Exploring an antibody's interface with a Helicobacter thioesterase

The starting design is an antibody Fv whose heavy and light chains sit together over a loop-rich surface of a thioesterase from an unclassified Helicobacter.

Target sequence: MDEITNTALSERNIALDINTKLAGELTHMSTGVAHLNFTPTEDMRLDNRLVSSGFIFNSASFCALSAVNKRNSLVIGADIKFLAPIELGYTIKFKANALQDDTKKIEVQVEGFLLDIKVFYGMFYIAVFDKGIFKLKKGES

Starting design: VH: QVQLQQSGAELVRPGTSVKVSCKASGYTLTDFGIEWIKQRPGQGLEWIGVIFPSTGNTNYNEKFRVKATLTADKSSSTAYMQLSSLTSDDSAVYFCARTPFAYWGQGTLVTVSA VL: DIVMTQAAPSVPVTPGESVSISCRSSKSLQNFFGVNNLFWFLQRPGQSPQVLIYRATLRHSGVPDRFSGSGSGTAFTLRISRVEAEDVGVYYCMQSLQEPFTFGSGTRLEIK

Backbone model:
């Protein structure tokens, strides 16, 4: 069956233990696609009203993994840009699009938006492991 | 749903103090800052300051630094503003708002009368 | 402090028509990233202010698309197309570039 399908959010295969208060809430998943809403809170502040960029990265990483949605996958690298300051209480919408299917190394494009303005861009590199992450020498990754 | 419920109207004498409360519900108080805004008839809106309840950190408009004291009580989910040494110029409606101004309390009328 | 100027204290409008409300700042509200740090609020009679627009152009959730913000730097406009009776109230701009945040004096929208 080669059709593109939407994935029910309850059918996730990855990031099952993620703290969604810190990483955001998924709003859509389908083959190779994930959307996520993230609203930064006070414990994510850098200074004053500004959000520390690491929390933006964490949400984008979660979105990327969700677009892949495969057991035993891990972000192993990323090329990212923070295109605008992010402030406390503004909701960022992330959209992730995986560029490969059925491979052990997947590139995932992630964009973050404040409404229609892009505030984040990243290319995430994700490895998929057949037997589990702690068995890293078993196959190509 | 997010709500900010403010305490009721106050009629007070010059030279005294008043404490206005802003009770948060529908979210955790320590997740967002609380802004305070003054509105006098004919003089528009003035930003008083902000408190970040997670740390208790505050930033004040210098105009209000001596007049206003912002505090928060995590256990009661309530932010407070105390106004000291009241004069007739302090007669106004005072609002609390959650950062970044998407949710506002209903306002508290403070009337300073001899 | 940044001074915010709303030159018109009131504007009359016929229901169904469009109106524009202007706001100017004494200093550019644009930060290093090109973001314009400007809010628009509506205060209806007897109510608290409500946010309509942030960052000069971004509509807050639930705000009808007949409200639009434009401008950059020191000059900003709120446009209201197809004005309805419920749009009556006072419109304020506010800068959020630097503390203290400062408001314009307000522009009252009147249905005639």
């Amino acid at each position: 069956m080669d059709e593109i399908t939407n994935t029910a959010l309850s059918e996730r295969n990855i990031a099952l233990d993620i703290n969604t208060k810190l990483a955001g809430e998924l709003t859509h998943m389908s083959t190779g696609v994930a959307h996520l809403n993230f609203t930064p809170t006070e414990d994510m502040r850098l200074d004053n009203r500004l959000v520390s960029s690491g929390f933006i990265f964490n949400s984008a990483s979660f979105c990327a993994l969700s677009a892949v949605n495969k057991r035993n996958s891990l972000v192993i690298g990323a090329d990212i840009k923070f295109l605008a300051p992010i402030e406390l209480g503004y909701t960022i919408k992330f959209k992730a699009n995986a560029l490969q299917d059925d491979t052990k190394k997947i590139e995932v494009q992630v964009e973050g938006f404040l409404l229609d303005i892009k505030v984040f861009y990243g290319m995430f590199y994700i490895a998929v492991f057949d037997k589990g992450i702690f068995k890293l020498k078993k196959g190509e990754s | 749903q997010v709500q900010l419920q403010q305490s009721g109207a106050e009629l007070v004498r010059p030279g005294t103090s008043v404490k206005v409360s802003c009770k948060a519900s529908g979210y955790t108080l320590t997740d967002f800052g609380i802004e305070w805004i003054k509105q006098r008839p004919g003089q528009g809106l003035e930003w008083i300051g902000v408190i970040f309840p997670s740390t208790g950190n505050t930033n004040y408009n210098e105009k209000f630094r001596v007049k206003a004291t912002l505090t928060a009580d995590k256990s009661s989910s309530t932010a407070y503003m105390q106004l000291s040494s009241l004069t007739s110029d302090d007669s106004a409606v005072y609002f609390c708002a959650r950062t970044p101004f998407a949710y506002w309390g209903q306002g508290t009328l403070v009337t300073v009368s001899a | 402090d940044i001074v915010m100027t709303q030159a018109a204290p009131s504007v009359p409008v016929t229901p169904g028509e469009s109106v524009s409300i202007s706001c100017r700042s004494s200093k550019s509200l644009q930060n290093f990233f090109g973001v314009n740090n400007l809010f628009w609020f509506l205060q209806r009679p007897g109510q608290s202010p409500q946010v309509l627009i942030y960052r000069a152009t971004l509509r807050h959730s639930g705000v009808p698309d007949r409200f639009s913000g434009s401008g950059s730097g020191t000059a900003f406009t709120l446009r209201i197309s197809r004005v309805e009776a419920e749009d009556v109230g006072v419109y304020y701009c506010m800068q959020s570039l630097q503390e203290p945040f400062t408001f314009g004096s307000g522009t009252r929208l009147e249905i005639k």

Numbering is sequential along each chain. Heavy Phe32 and Phe52 both lie against target Leu88, while heavy Asp31 pairs with target Lys21, and heavy Glu35 and light Glu99 with target Arg49. Light Phe33, Tyr54 and Leu58 cover largely nonpolar patches, and light Arg55 pairs with target Glu87.

Every structure here is modeled, and every verdict on binding is a prediction from those models, not a measurement. Each candidate is built on and compared with the baseline, the best design so far.

What happens with heavy G33D and F52G? The candidate scores far below the baseline, with no reliable placement on the target. Heavy Phe52 normally rests against target Glu42, Arg45, Asn48, Arg49 and Leu88, a surface glycine cannot cover. Heavy Asp33 would also bring negative charge near target Glu42, so either mutation could be responsible.

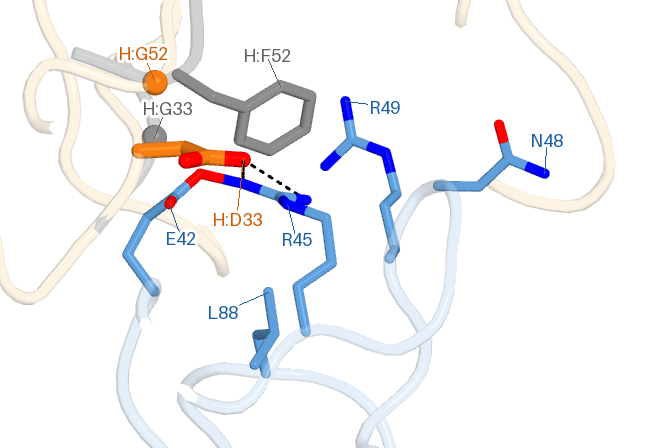
Heavy F52G and G33D near target Glu42, Arg49 and Leu88, with old side chains gray, new ones orange and target residues blue. Throughout, dashed lines are the polar contacts of just the one model drawn; the description keeps to bonds found in a majority of the models.

How do heavy P53R and light F33K fare? They are predicted to be very harmful, and the model settles on no convincing complex. Arginine may be too bulky where heavy Pro53 grazes target Glu42, and lysine probably suits the nonpolar target Leu83, Ala84 and Pro85 less well than the phenyl ring does.

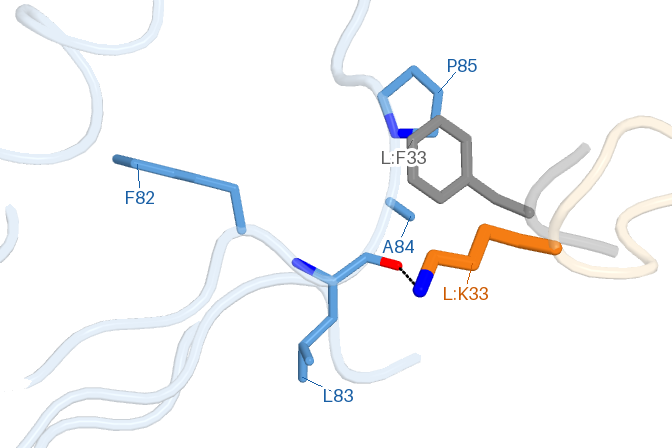
Light F33K beside target Leu83, Ala84 and Pro85.

What about heavy P53T and T55K? This pair scores above the baseline and is carried forward. Heavy Thr53 replaces proline's glancing contact with hydrogen bonds to target Glu42, although heavy Phe32 loses its backbone bond to that residue. Unlike proline, threonine offers a backbone NH and a hydroxyl, a plausible source of the gain. Heavy position 55 still only brushes target Glu42 and Arg45, but its contribution cannot be separated.

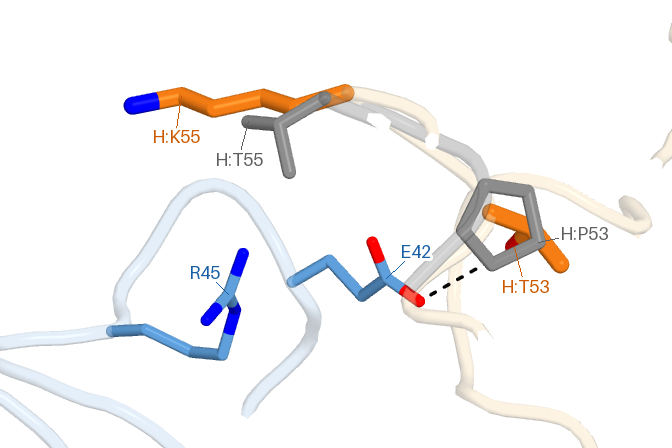
Heavy P53T and T55K with target Glu42 and Arg45.

What follows from heavy F32E and light L58I? The result falls far below the baseline, and its position on the target is uncertain. Glutamate replaces a ring lying against target Thr39, Thr41, Leu88 and Gly89, where burying a charge is probably costly. Isoleucine's different branching might also disturb the fit of light position 58 against target Leu114, Leu115 and Ile117.

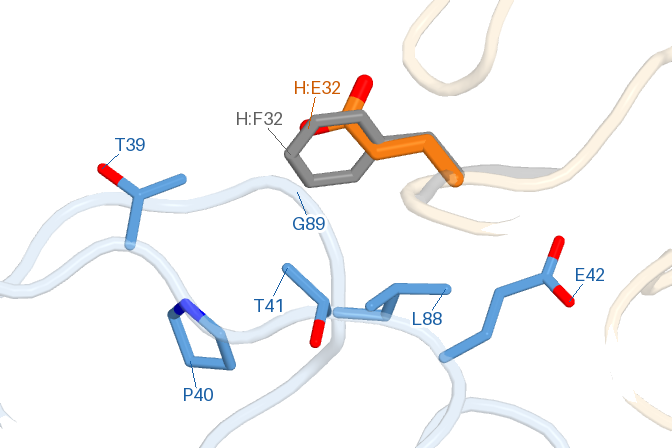
Heavy F32E among target Thr39, Thr41, Leu88 and Gly89.

Where do heavy K55L and light R59Q leave the design? About level with the baseline, which is kept. Before and after, heavy position 55 skims target Glu42 and Arg45, and light position 59 skims target Leu115. Such marginal contacts may explain why removing two positive charges matters so little.

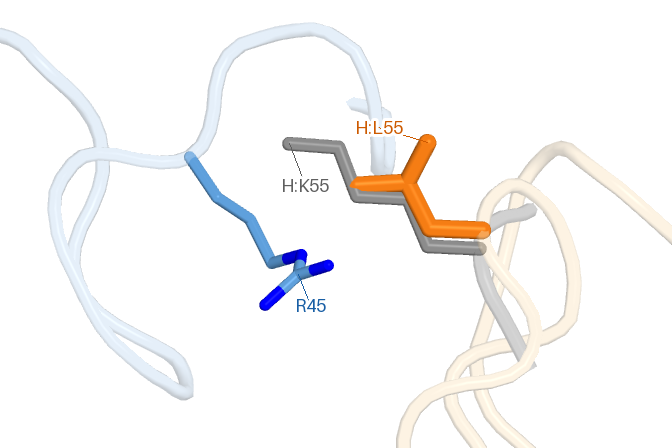
Heavy K55L near target Arg45.

How does the design respond to heavy F52Y and S54K? The pair is predicted to be harmless but no improvement, so it is not adopted. Tyrosine keeps the ring's contacts except with target Glu42, while lysine trades serine's hydrogen bond to target Asp43 for a salt bridge. The effects may be small or may cancel.

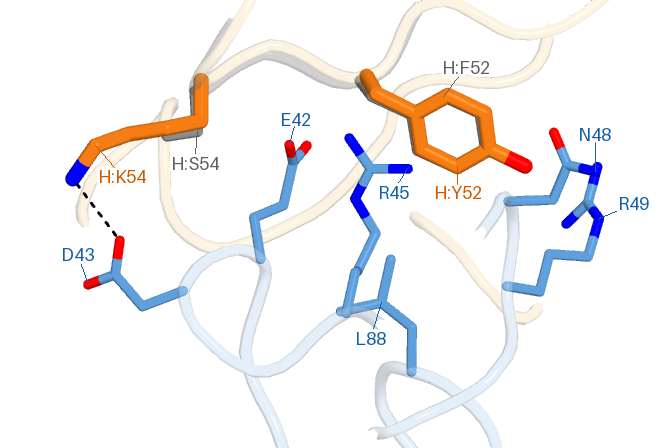
Heavy F52Y and S54K with target Glu42, Asp43, Arg49 and Leu88.

What do heavy T53R and light F33I do? They score far below the baseline. Heavy Arg53 keeps only the backbone hydrogen bond to target Glu42, and light Ile33 reaches target Ala84 but no longer Pro85. Salt bridges to target Lys21 and Glu87 also vanish, as does heavy Phe52's contact with target Arg49, suggesting a wider shift in fit.

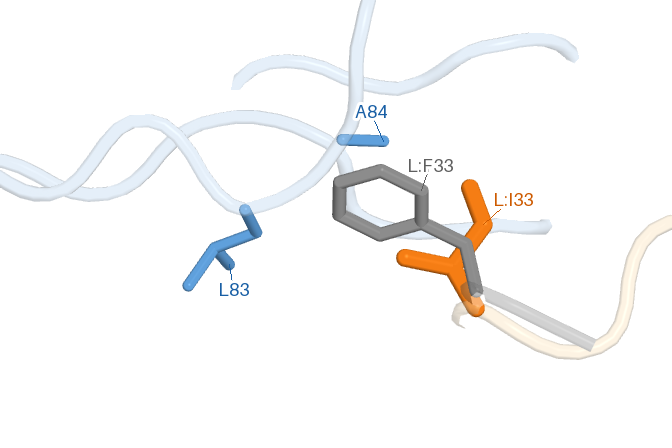
Light F33I by target Leu83 and Ala84, with the old binder laid onto the new pose.

And heavy S54M with light Y54W? The prediction is neutral, and the baseline stands. Methionine lies against target Asp43 in place of serine's hydrogen bond, keeping the backbone bond to target Glu42. Tryptophan, in the light framework, covers target Tyr90 and Leu115 as tyrosine does, so the larger ring seems to add little.

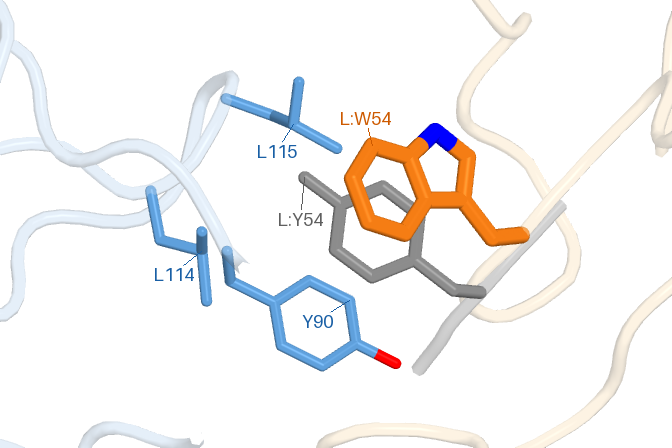
Light Y54W beside target Tyr90, Leu114 and Leu115.

What comes of heavy F32Y and light T57V? They score about even with the baseline and are left behind. Heavy Tyr32 loses target Thr39 but stays against Thr41, Leu88 and Gly89, suggesting that a similar ring suffices. Heavy Thr99 gains contact with target Leu88, while light position 57 makes no consistent contact in either form.

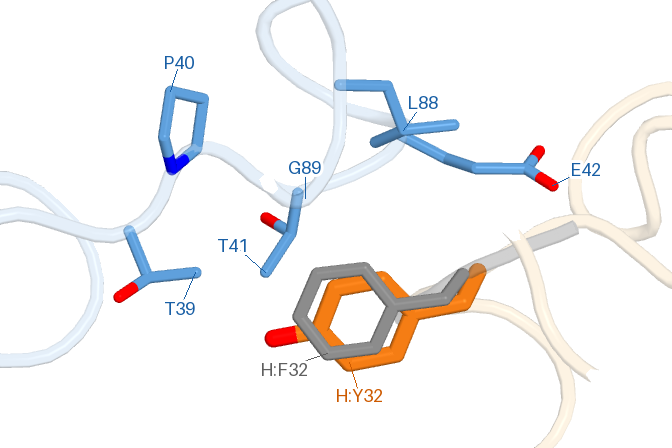
Heavy F32Y with target Thr39, Thr41, Leu88 and Gly89.

How do heavy F32H and E35G compare? This candidate is predicted to be very harmful and yields no dependable pose. Histidine is smaller and more polar than the phenylalanine lying against target Leu88, and glycine cannot form glutamate's salt bridge with target Arg49. Either loss could matter.

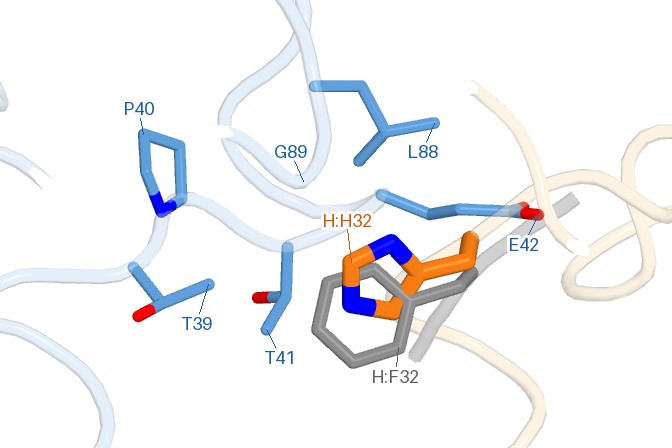
Heavy F32H near target Thr41, Leu88 and Gly89, with the variant laid onto the earlier design's pose.

What is the effect of light N31D and N37H? They score far above the baseline, and both are carried forward. In the first light-chain binding loop, Asp31 grazes target Pro85 as asparagine does, while His37 adds a faint touch on target Pro85 to the existing one on Glu87. Heavy Thr99 gains contact with target Leu88, but that also happens without benefit in the heavy F32Y candidate. The contacts do not explain so large a gain.

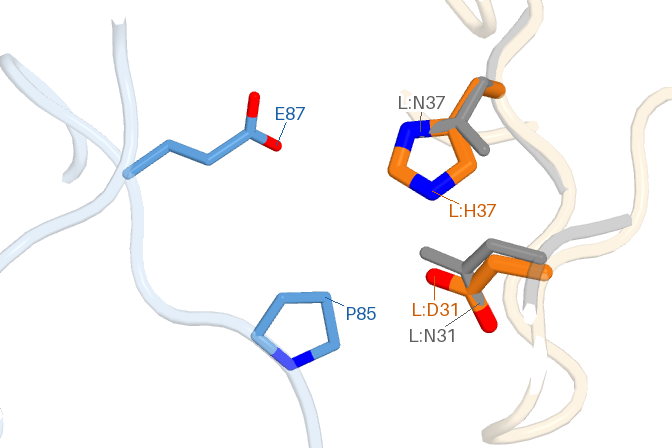
Light N31D and N37H near target Pro85 and Glu87.

What about light F33M and F39Y? Together they are predicted to be harmful. Methionine still covers target Leu83, Ala84 and Pro85, and tyrosine turns a slight contact with target Tyr90 into a hydrogen bond. However, heavy Asn57 loses its hydrogen bond to target Arg45. That loss, or methionine's greater flexibility, may outweigh the new bond.

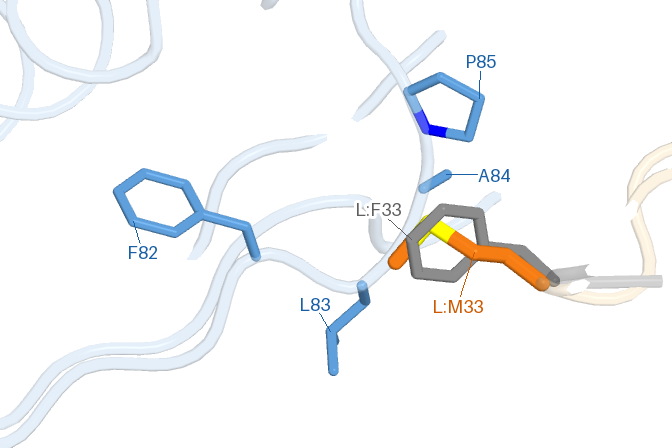
Light F33M beside target Leu83, Ala84 and Pro85.

How do heavy D31V and light R59Y fare? They score below the baseline. Valine preserves the contact with target Thr41 and the backbone bond to target Glu42, but cannot pair with target Lys21. Light position 59 remains at the fringe of target Leu115, making the missing salt bridge the likelier cause.

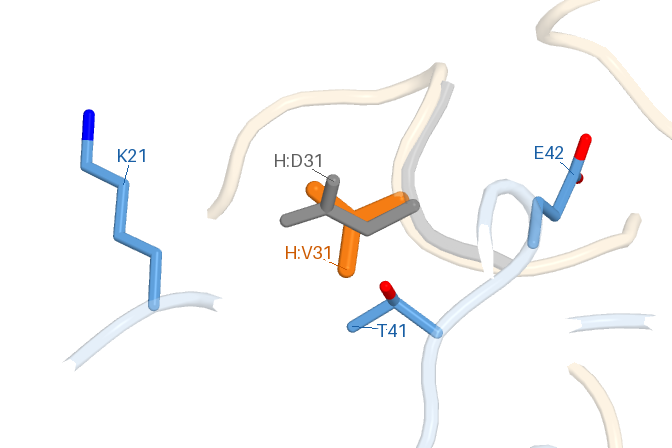
Heavy D31V with target Lys21, Thr41 and Glu42.

What happens with heavy G33N and light L58P? The combination is predicted to be harmful. Proline retains target Ile117 but gives up Leu114 and Leu115. Asparagine keeps glycine's backbone bond to target Glu42, yet heavy Phe32 and Phe52 both come away from target Leu88. The lost nonpolar packing probably outweighs new contacts, such as heavy Val50 against target Arg49.

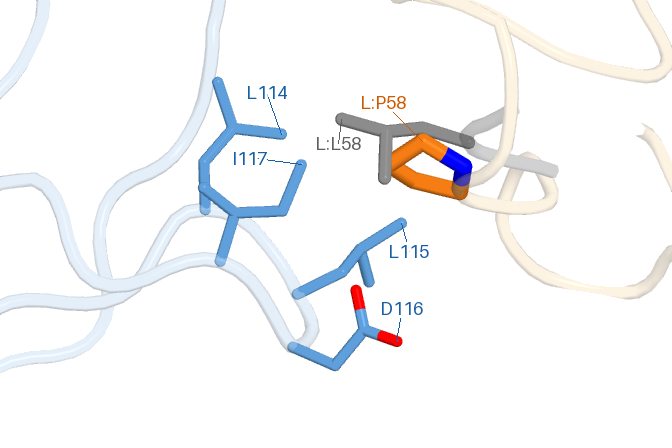
Light L58P near target Leu114, Leu115 and Ile117.

Where do heavy F52W and P100W leave the design? It scores below the baseline. Heavy Trp52 loses target Asn48, while heavy Trp100 keeps target Tyr90 and exchanges Gly89 for Arg49, Glu87 and a hydrogen bond to the Leu88 backbone. Heavy Asn57 and Asn59 lose their hydrogen bonds to target Arg45 and Asn48, perhaps because the added bulk displaces their loop.

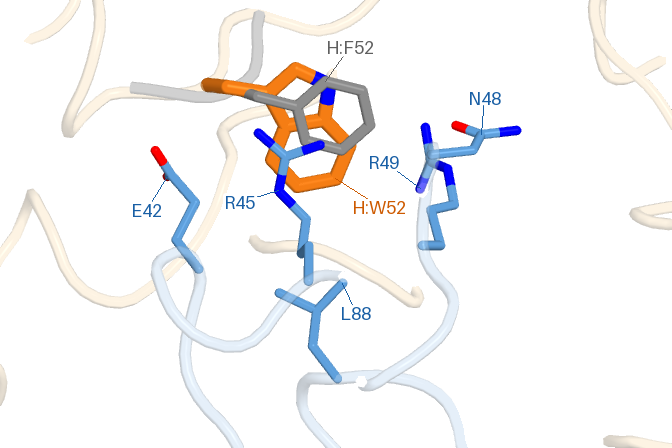
Heavy F52W among target Glu42, Arg45, Asn48, Arg49 and Leu88.

The best design overall carries heavy P53T and T55K with light N31D and N37H. It scores far above the start, and its interface is modeled with confidence.

Final design: VH: QVQLQQSGAELVRPGTSVKVSCKASGYTLTDFGIEWIKQRPGQGLEWIGVIFTSKGNTNYNEKFRVKATLTADKSSSTAYMQLSSLTSDDSAVYFCARTPFAYWGQGTLVTVSA VL: DIVMTQAAPSVPVTPGESVSISCRSSKSLQDFFGVNHLFWFLQRPGQSPQVLIYRATLRHSGVPDRFSGSGSGTAFTLRISRVEAEDVGVYYCMQSLQEPFTFGSGTRLEIK

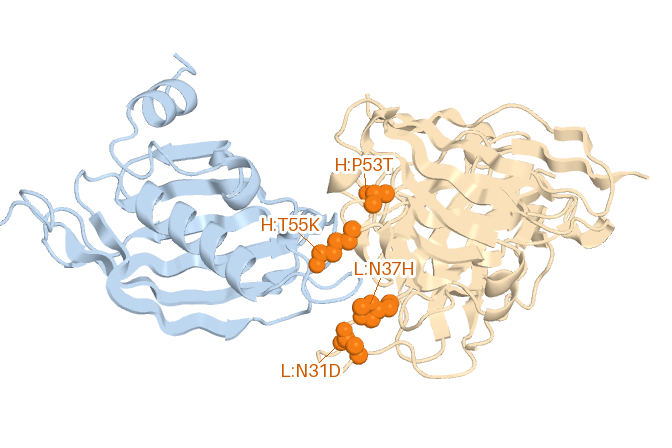
The whole final complex, with the target pale blue, the binder pale orange and side chains that differ from the start as orange spheres.

What does this target want from a binder? The predictions favor phenylalanine or tyrosine at heavy 32 and 52 around target Leu88. On the light chain they favor Phe33 over target Leu83 to Pro85, an aromatic ring at position 54 against target Tyr90, and Leu58 on the patch around target Leu115.

Around that packing, the favored design offers hydrogen bonds to target Glu42 from heavy Gly33, Thr53 and Ser54, and to target Arg45 and Asn48 from heavy Asn57 and Asn59. It matches target Lys21 with heavy Asp31, target Arg49 with heavy Glu35 and light Glu99, and target Glu87 with light Arg55. Light Asp31 and His37 are favored together, for unclear reasons.

Because the mutations come in pairs, individual preferences remain inferences. Still, the predictions argue against putting charges or small side chains in place of the main rings, removing salt bridges, or crowding the heavy loops with arginine at 53 or tryptophans at both 52 and 100.